# Minibinder mutations against a Sphingomonas OmpR/PhoB-type domain-containing protein

Target, an OmpR/PhoB-type domain-containing protein from Sphingomonas (possibly a single domain of it): MDSHCPHCGADQPDRVERFGLIVQRDPGAVYWKGIRYHRPPGEVETLYHLVRRGRASHLTLAMLTVGEDAETDVAKVRICRLRRWLRSLGGEVTISTERGWGYVLERALDANRR

Starting minibinder: SSEIEREYLSILREDIGEEADIDEDELKDVLAYVLYYAKRYDRAVVRKEVIEMLEQYGLSDKNIDRIVDLVKKHVQ

This is the structural model for those sequences.
């Protein structure tokens, strides 16, 4: 039986997949081509939102810094680290910027066709 | 601020070219990243991060050092 009530917030799946990238929560893990990678928790959480919905708004990413230092750039630091990490995996999946809104998870071939 | 972004992009354009098709929003995210490091670490660490984050553009040592100087001056 689901222990969550409808008024406490929405359940989120423990494991999400997009473009072959798998993000798992509790415990946090990222998988690519069957290999488990360790990433800092803030990066795992950021990537979770990108994988789950294919995109994440600036507002969504800002909410992930609640209770941390109020530096405006922490969300961007996480995005930059994720971009570098994804590039190190071969760059088949990328994070693109949607100006004024946030970030989109894309396959590199789709991003290049624009 | 817009002035540091303008100077940073200008330095990058010296090596990349004025007509090159680049993602300026991604490059501005890199500036935010490097500024974050400049507040916390010495020049050698910041320089390494600039090189690694911008390695795809093949920047000259002169312009790498100008970017490092720019961000260190900004956070003083």
């Amino acid at each position: 039986m689901d222990s969550h009530c409808p008024h406490c917030g929405a359940d989120q799946p423990d494991r999400v997949e997009r473009f072959g990238l798998i993000v798992q929560r509790d415990p946090g893990a990222v998988y690519w081509k069957g290999i488990r990678y360790h990433r800092p928790p803030g990066e795992v959480e950021t990537l979770y939102h990108l994988v789950r919905r294919g995109r994440a708004s600036h507002l969504t990413l800002a909410m992930l810094t609640v209770g941390e230092d109020a530096e405006t750039d922490v969300a961007k630091v996480r995005i930059c680290r994720l971009r570098r990490w994804l590039r190190s995996l071969g760059g088949e999946v990328t994070i693109s910027t949607e100006r004024g809104w946030g970030y989109v998870l894309e396959r590199a071939l789709d991003a290049n066709r624009r | 601020s817009s002035e540091i972004e303008r100077e940073y992009l200008s330095i990058l354009r010296e090596d990349i070219g004025e007509e090159a098709d680049i993602d300026e929003d991604e490059l501005k995210d890199v500036l935010a990243y490097v500024l974050y490091y400049a507040k916390r670490y010495d020049r050698a660490v910041v320089r390494k991060e600039v090189i690694e984050m911008l390695e795809q553009y093949g920047l000259s040592d002169k312009n790498i050092d100008r970017i490092v100087d720019l961000v260190k001056k900004h956070v003083q």

All structures and binding outcomes here were computed, and none was measured.

## E52K

E52K ranked lower than the starting design, which remained the template. On the binder's third helix, E52 had formed a salt bridge with target R84, and the mutant could not be placed on the target with confidence. Putting a positive charge opposite the arginine may have been costly in this background.

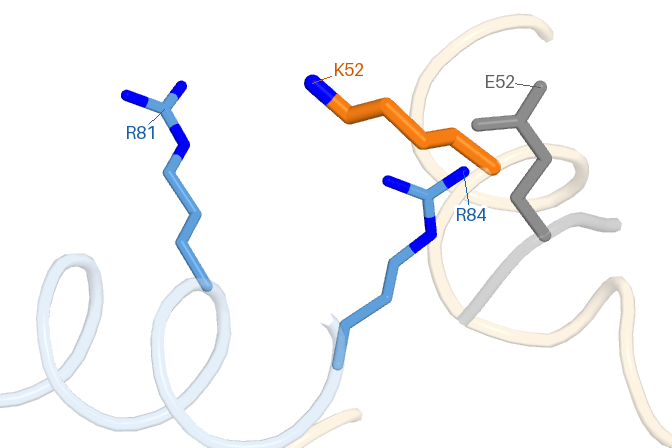
E52K near target R81 and R84, with the old side chain in gray, the new one in orange and target residues in blue. These views use one predicted model apiece and draw its polar contacts as dashes; the description keeps to bonds found in a majority of the models.

## V30Y + E49D + E52D

V30Y + E49D + E52D was expected to reduce affinity and was set aside. Binder V30, on the second helix, had only grazed target C80, while E49 and E52 had both paired with target R84. No reliable binding arrangement emerged. The shorter aspartates may have fallen short of the arginine, or the tyrosine may have crowded the interface, but these effects could not be separated.

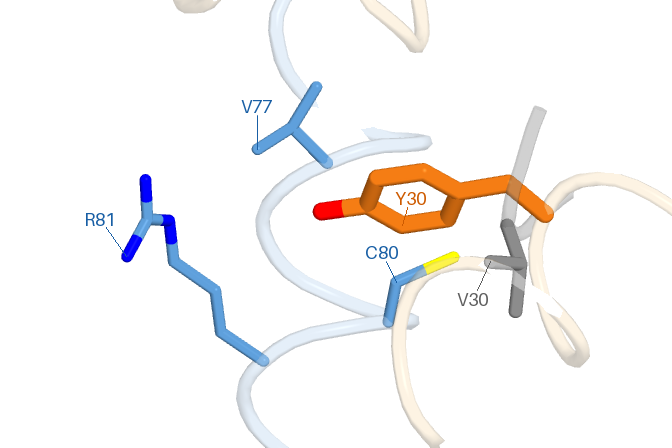
V30Y beside target V77, C80 and R81.

## E26L

The E26L mutant ranked below the template. E26, on the binder's second helix, had lain against target R83 and formed a salt bridge with R87. Leucine offered a greasy surface but no charge to complement these arginines, which probably explained why the modelled complex became uncertain.

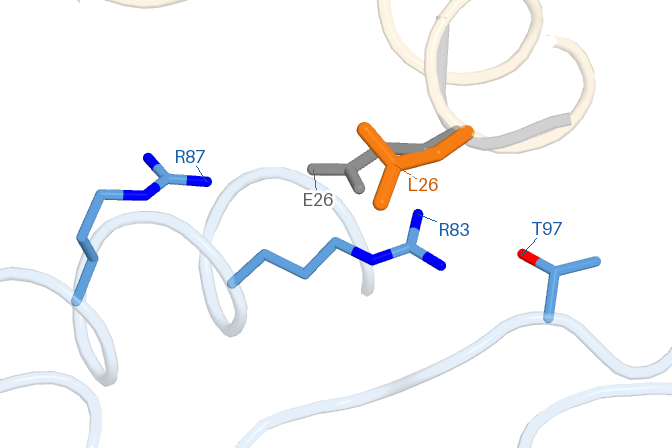
E26L, overlaid on the template's pose, with target R83, R87 and T97.

## E26I

E26I was expected to reduce affinity, and the starting design stayed in place. Like leucine, isoleucine could not reproduce the salt bridge to target R87, and it gave no dependable docking. The similar result from two differently branched side chains suggested that the missing carboxylate mattered more than shape.

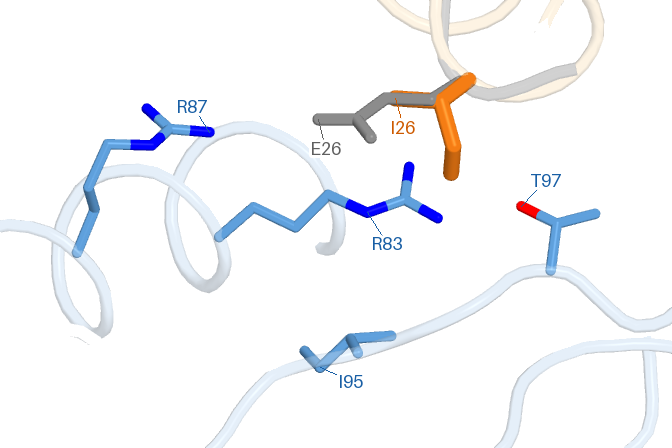
E26I, superposed on the template's pose, with target R83, R87, I95 and T97.

## Y36F

Y36F ranked higher and became the template. On the binder's second helix, Y36 had rested against target V77, whereas phenylalanine touched both V74 and V77. Elsewhere, binder Q56 came into contact with target R87, and binder E49 lost its salt bridge to R84. A ring without the hydroxyl may have settled more easily against the valines, although the accompanying shifts could also have contributed.

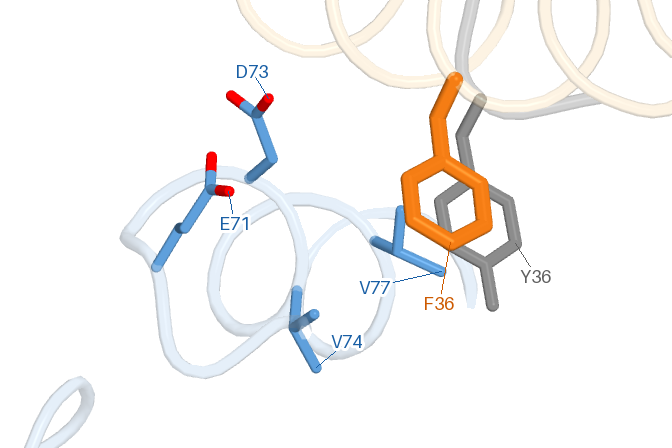
Y36F among target E71, D73, V74 and V77.

## Y33V

A large drop in rank followed Y33V, so it was not kept. In the template, this tyrosine in the binder's second helix spread across target V77, C80 and R81. With valine, the binder had no well-defined position on the target. Valine was probably too small to cover that surface, and it is also a relatively poor helix former.

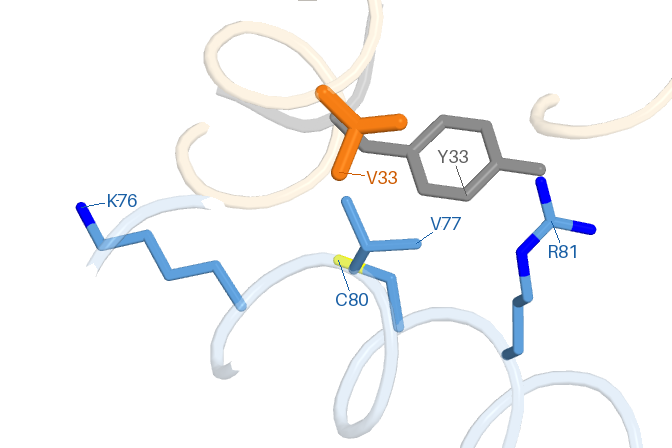
Y33V facing target K76, V77, C80 and R81.

## D29N

D29N was expected to reduce affinity sharply, leaving the template unchanged. Binder D29, one helical turn from Y33, had made a salt bridge with target R83 and a hydrogen bond with Y103. Asparagine has nearly the same size and can still form hydrogen bonds, yet the predicted docking became unreliable. This pointed to the negative charge as the important feature.

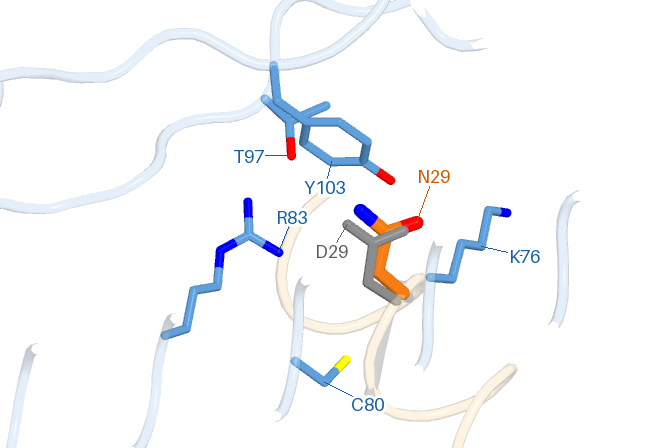
D29N, placed on the template's pose, with target K76, C80, R83, T97 and Y103.

## E18D + V34F + M53Q

E18D + V34F + M53Q ranked far lower and was discarded. Of the three binder residues, only M53, on the third helix, had consistently touched the target, leaning on R84. The mutant yielded no trustworthy complex. Polar glutamine may have fitted the arginine's hydrocarbon stem less well, but a bulky F34 could equally have disturbed the binder's fold, and an effect of D18 was not excluded.

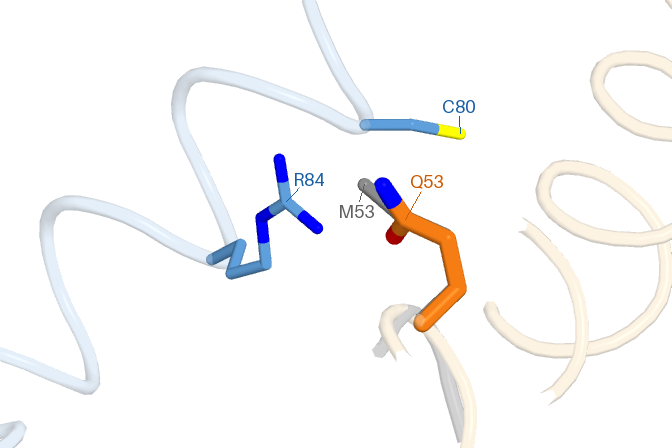
M53Q next to target C80 and R84.

## K28E

K28E was expected to enhance affinity greatly, and it joined Y36F in the template. Neither lysine nor glutamate at this second-helix position held a lasting target contact in this comparison. The only gain was between binder M53 and target R81, so direct contacts did not explain the size of the effect. Reversing the charge plausibly improved electrostatic attraction to nearby target R99 and the generally basic site.

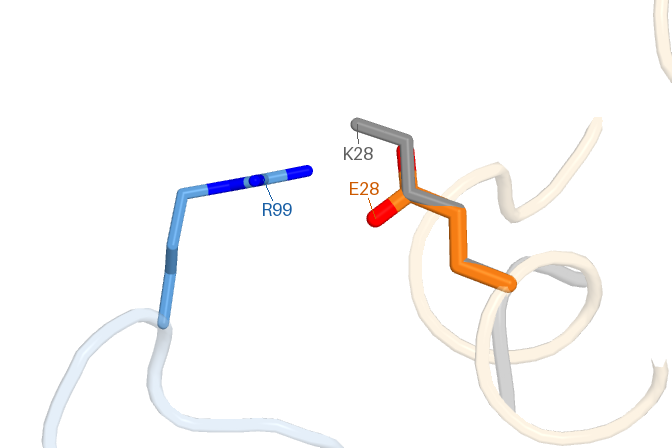
K28E in the vicinity of target R99.

## E26Y

With E26Y the design fell far down the ranking, and the template was retained. Binder E26 had still been resting on target R83 and pairing with R87, and the mutant's placement was left unresolved. Tyrosine can stack against arginine, but it apparently compensated for the lost charge no better than leucine or isoleucine had.

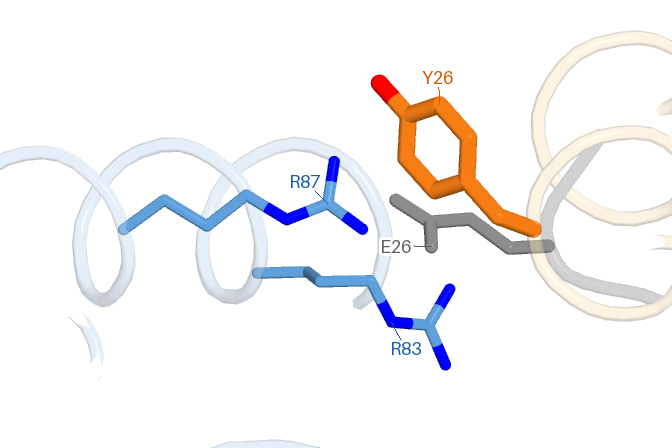
E26Y opposite target R83 and R87.

## A32P + E49Q + E52D

A32P + E49Q + E52D was expected to reduce affinity substantially and was dropped. Binder A32 had brushed target K76, E49 had by then formed a salt bridge with R81, and E52 had met R84 through side-chain contact and a backbone hydrogen bond. The mutant found no convincing binding mode. Proline could have broken the second helix, glutamine removed a charge, and aspartate shortened the reach to R84, so no single cause could be assigned.

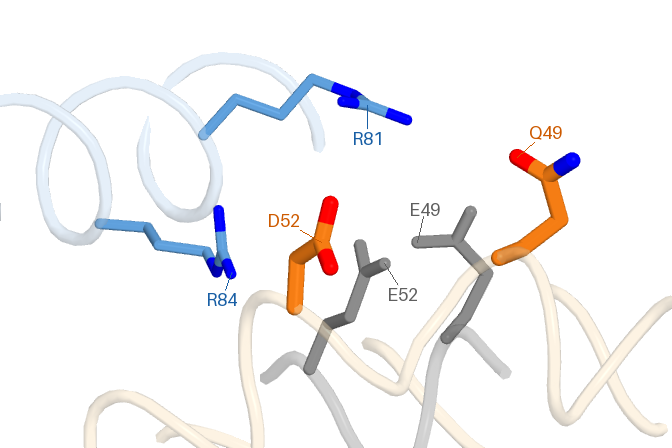
E52D and E49Q, overlaid on the template's pose, with target R81 and R84.

## E7R + D42G + D61E

The E7R + D42G + D61E mutant ranked much lower and was not carried forward. These positions lay in the binder's first helix, a loop and the fourth helix, respectively, all without persistent target contacts. The old contacts therefore did not explain why the complex could no longer be modelled confidently. A less negative overall charge or a more flexible loop were possible causes.

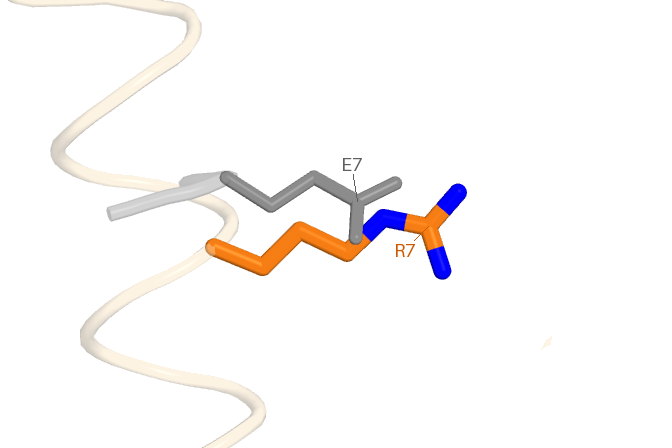
E7R, with no target residue close enough to be drawn.

## I22E + F36Y + E52K

I22E + F36Y + E52K ranked higher, and all three mutations entered the template. Binder position 22 stayed clear of the target. F36 had touched target D73, V74 and V77, while the restored tyrosine touched T72 and V77. K52 still lay along target R84, without the backbone hydrogen bond that E52 had made. Binder K39 gained a hydrogen bond to the backbone of target E71, and binder M53 lost contact with R81.

This mutant included both a mutation that had ranked lower alone and the reversal of one that had ranked higher. The added negative charge from E22, with E28 already present, may have made K52 easier to accommodate, but this comparison could not apportion the credit.

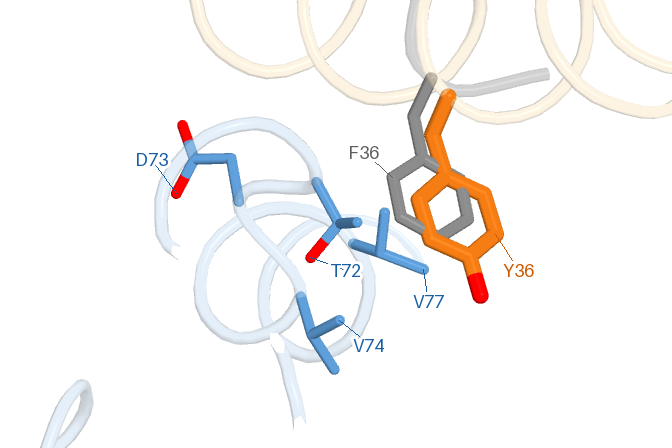
F36Y with target T72, D73, V74 and V77.

## K52E

Reverting with K52E was expected to reduce affinity markedly, so K52 stayed. Glutamate regained a salt bridge to target R84, but binder E55 lost the bridge it had been making to that arginine, and the hydrogen bond from binder K39 to target E71 disappeared.

This single mutation showed that lysine was preferred in this template, the reverse of the result in the starting design. The preference seemed to depend on the surroundings: once E55 supplied the partner for R84, a neighboring glutamate may have competed with it.

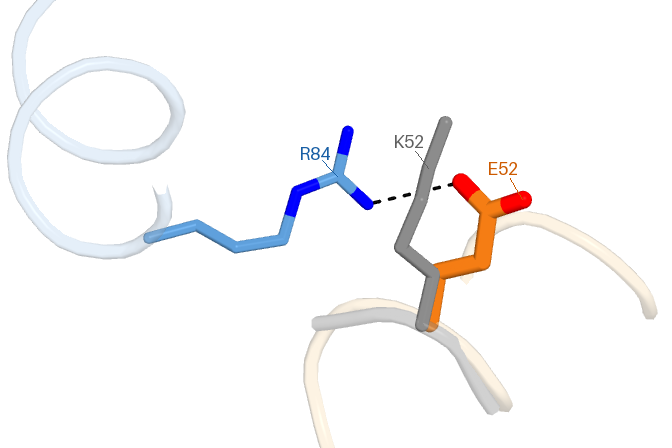
K52E alongside target R84.

## D25N

D25N ranked lower than the template and was not adopted. On the binder's second helix, D25 had touched target T97 and formed a salt bridge with R99. Asparagine stayed against both but could not form the ion pair. Binder D29 gained a hydrogen bond to target T97 while losing its packing against Y103, and binder E26 lost its bridge to R87. Neutralizing one acid thus appeared to unsettle its neighbors as well.

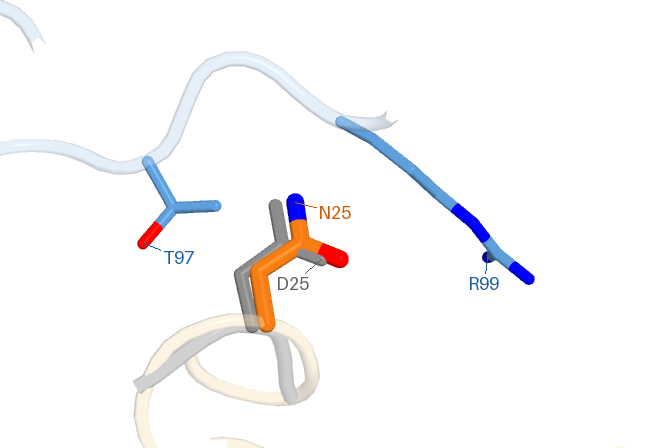
D25N near target T97 and R99.

## E28F

For E28F, affinity was expected to be greatly reduced, and the template stood. In this background binder E28 had formed a salt bridge with target R99, whereas phenylalanine made no sustained target contact. Binder D29 picked up a hydrogen bond to target T97, but binder K39 lost its bond to the E71 backbone. Glutamate had outranked both lysine and phenylalanine, suggesting that an acid helped in its own right, beyond removing a positive charge.

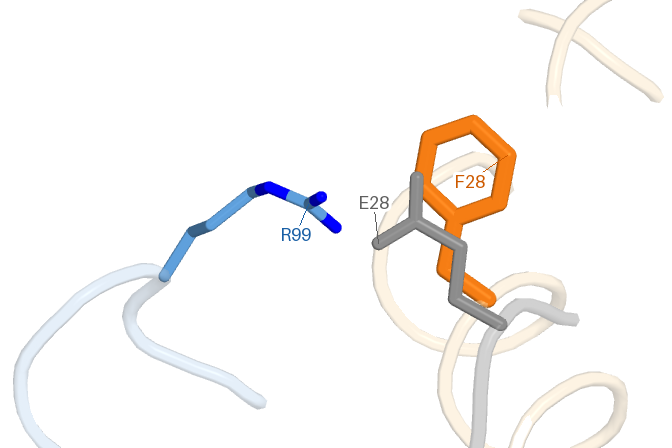
E28F beside target R99.

## Y33R

Y33R ranked far below the template and was rejected. Tyrosine had covered target V77, C80 and R81, and with arginine the binder's position became doubtful. Arginine had the length that valine lacked, but it brought a positive charge close to target R81. Together, the two substitutions suggested a need for a broad, uncharged side chain.

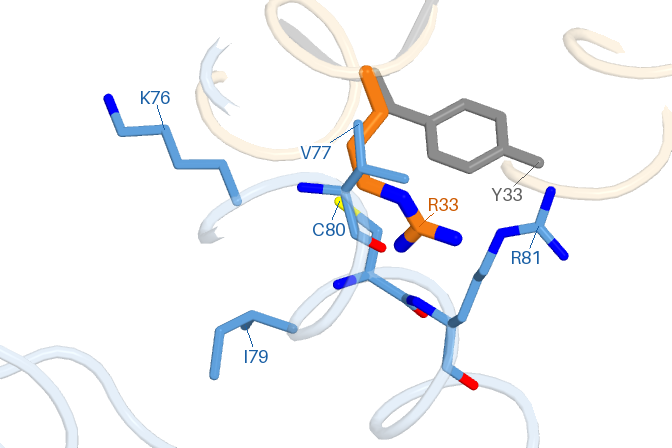
Y33R, superposed on the template's pose, with target K76, V77, I79, C80 and R81.

## The final design and the target's preferences

The best design was the template produced by I22E + F36Y + E52K. It differed from the start by I22E + K28E + E52K, ranked far higher than the start, and had a confidently predicted interface.

Final minibinder: SSEIEREYLSILREDIGEEADEDEDELEDVLAYVLYYAKRYDRAVVRKEVIKMLEQYGLSDKNIDRIVDLVKKHVQ

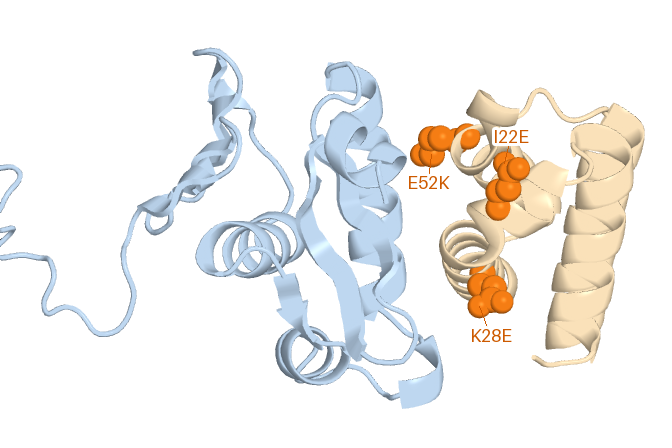
The whole final complex, with the target in pale blue, the binder in pale orange and side chains that differ from the start as orange spheres.

The predictions favored a cluster of acids on the binder's second helix, facing the target's arginines. Binder D25 and E28 paired with target R99, E26 with R87, and D29 with R83, with D29 also hydrogen bonding to Y103. Every uncharged replacement at these positions ranked lower, even the conservative asparagines.

Farther along that helix, the models favored aromatic rings. Binder Y33 covered target V77, C80 and R81, and neither valine nor arginine could stand in for it. Position 36 accepted phenylalanine or tyrosine against target V77, with no preference established across backgrounds. Binder A32 sat against target K76, Y37 hydrogen bonded to R81, and K39 reached the E71 backbone, although none of these was tested alone.

On the third helix, the preferred arrangement placed binder M53 against target C80 and R84, with K52 along R84 and E55 supplying its opposite charge. The choice between lysine and glutamate at position 52 depended on the background, so it was best judged together with its neighbors.

Overall, the predictions favored keeping the acids at binder positions 25, 26, 28 and 29 and the ring at 33. They argued against neutralizing those acids, shrinking or positively charging position 33, and assuming that residues away from the interface could be changed freely.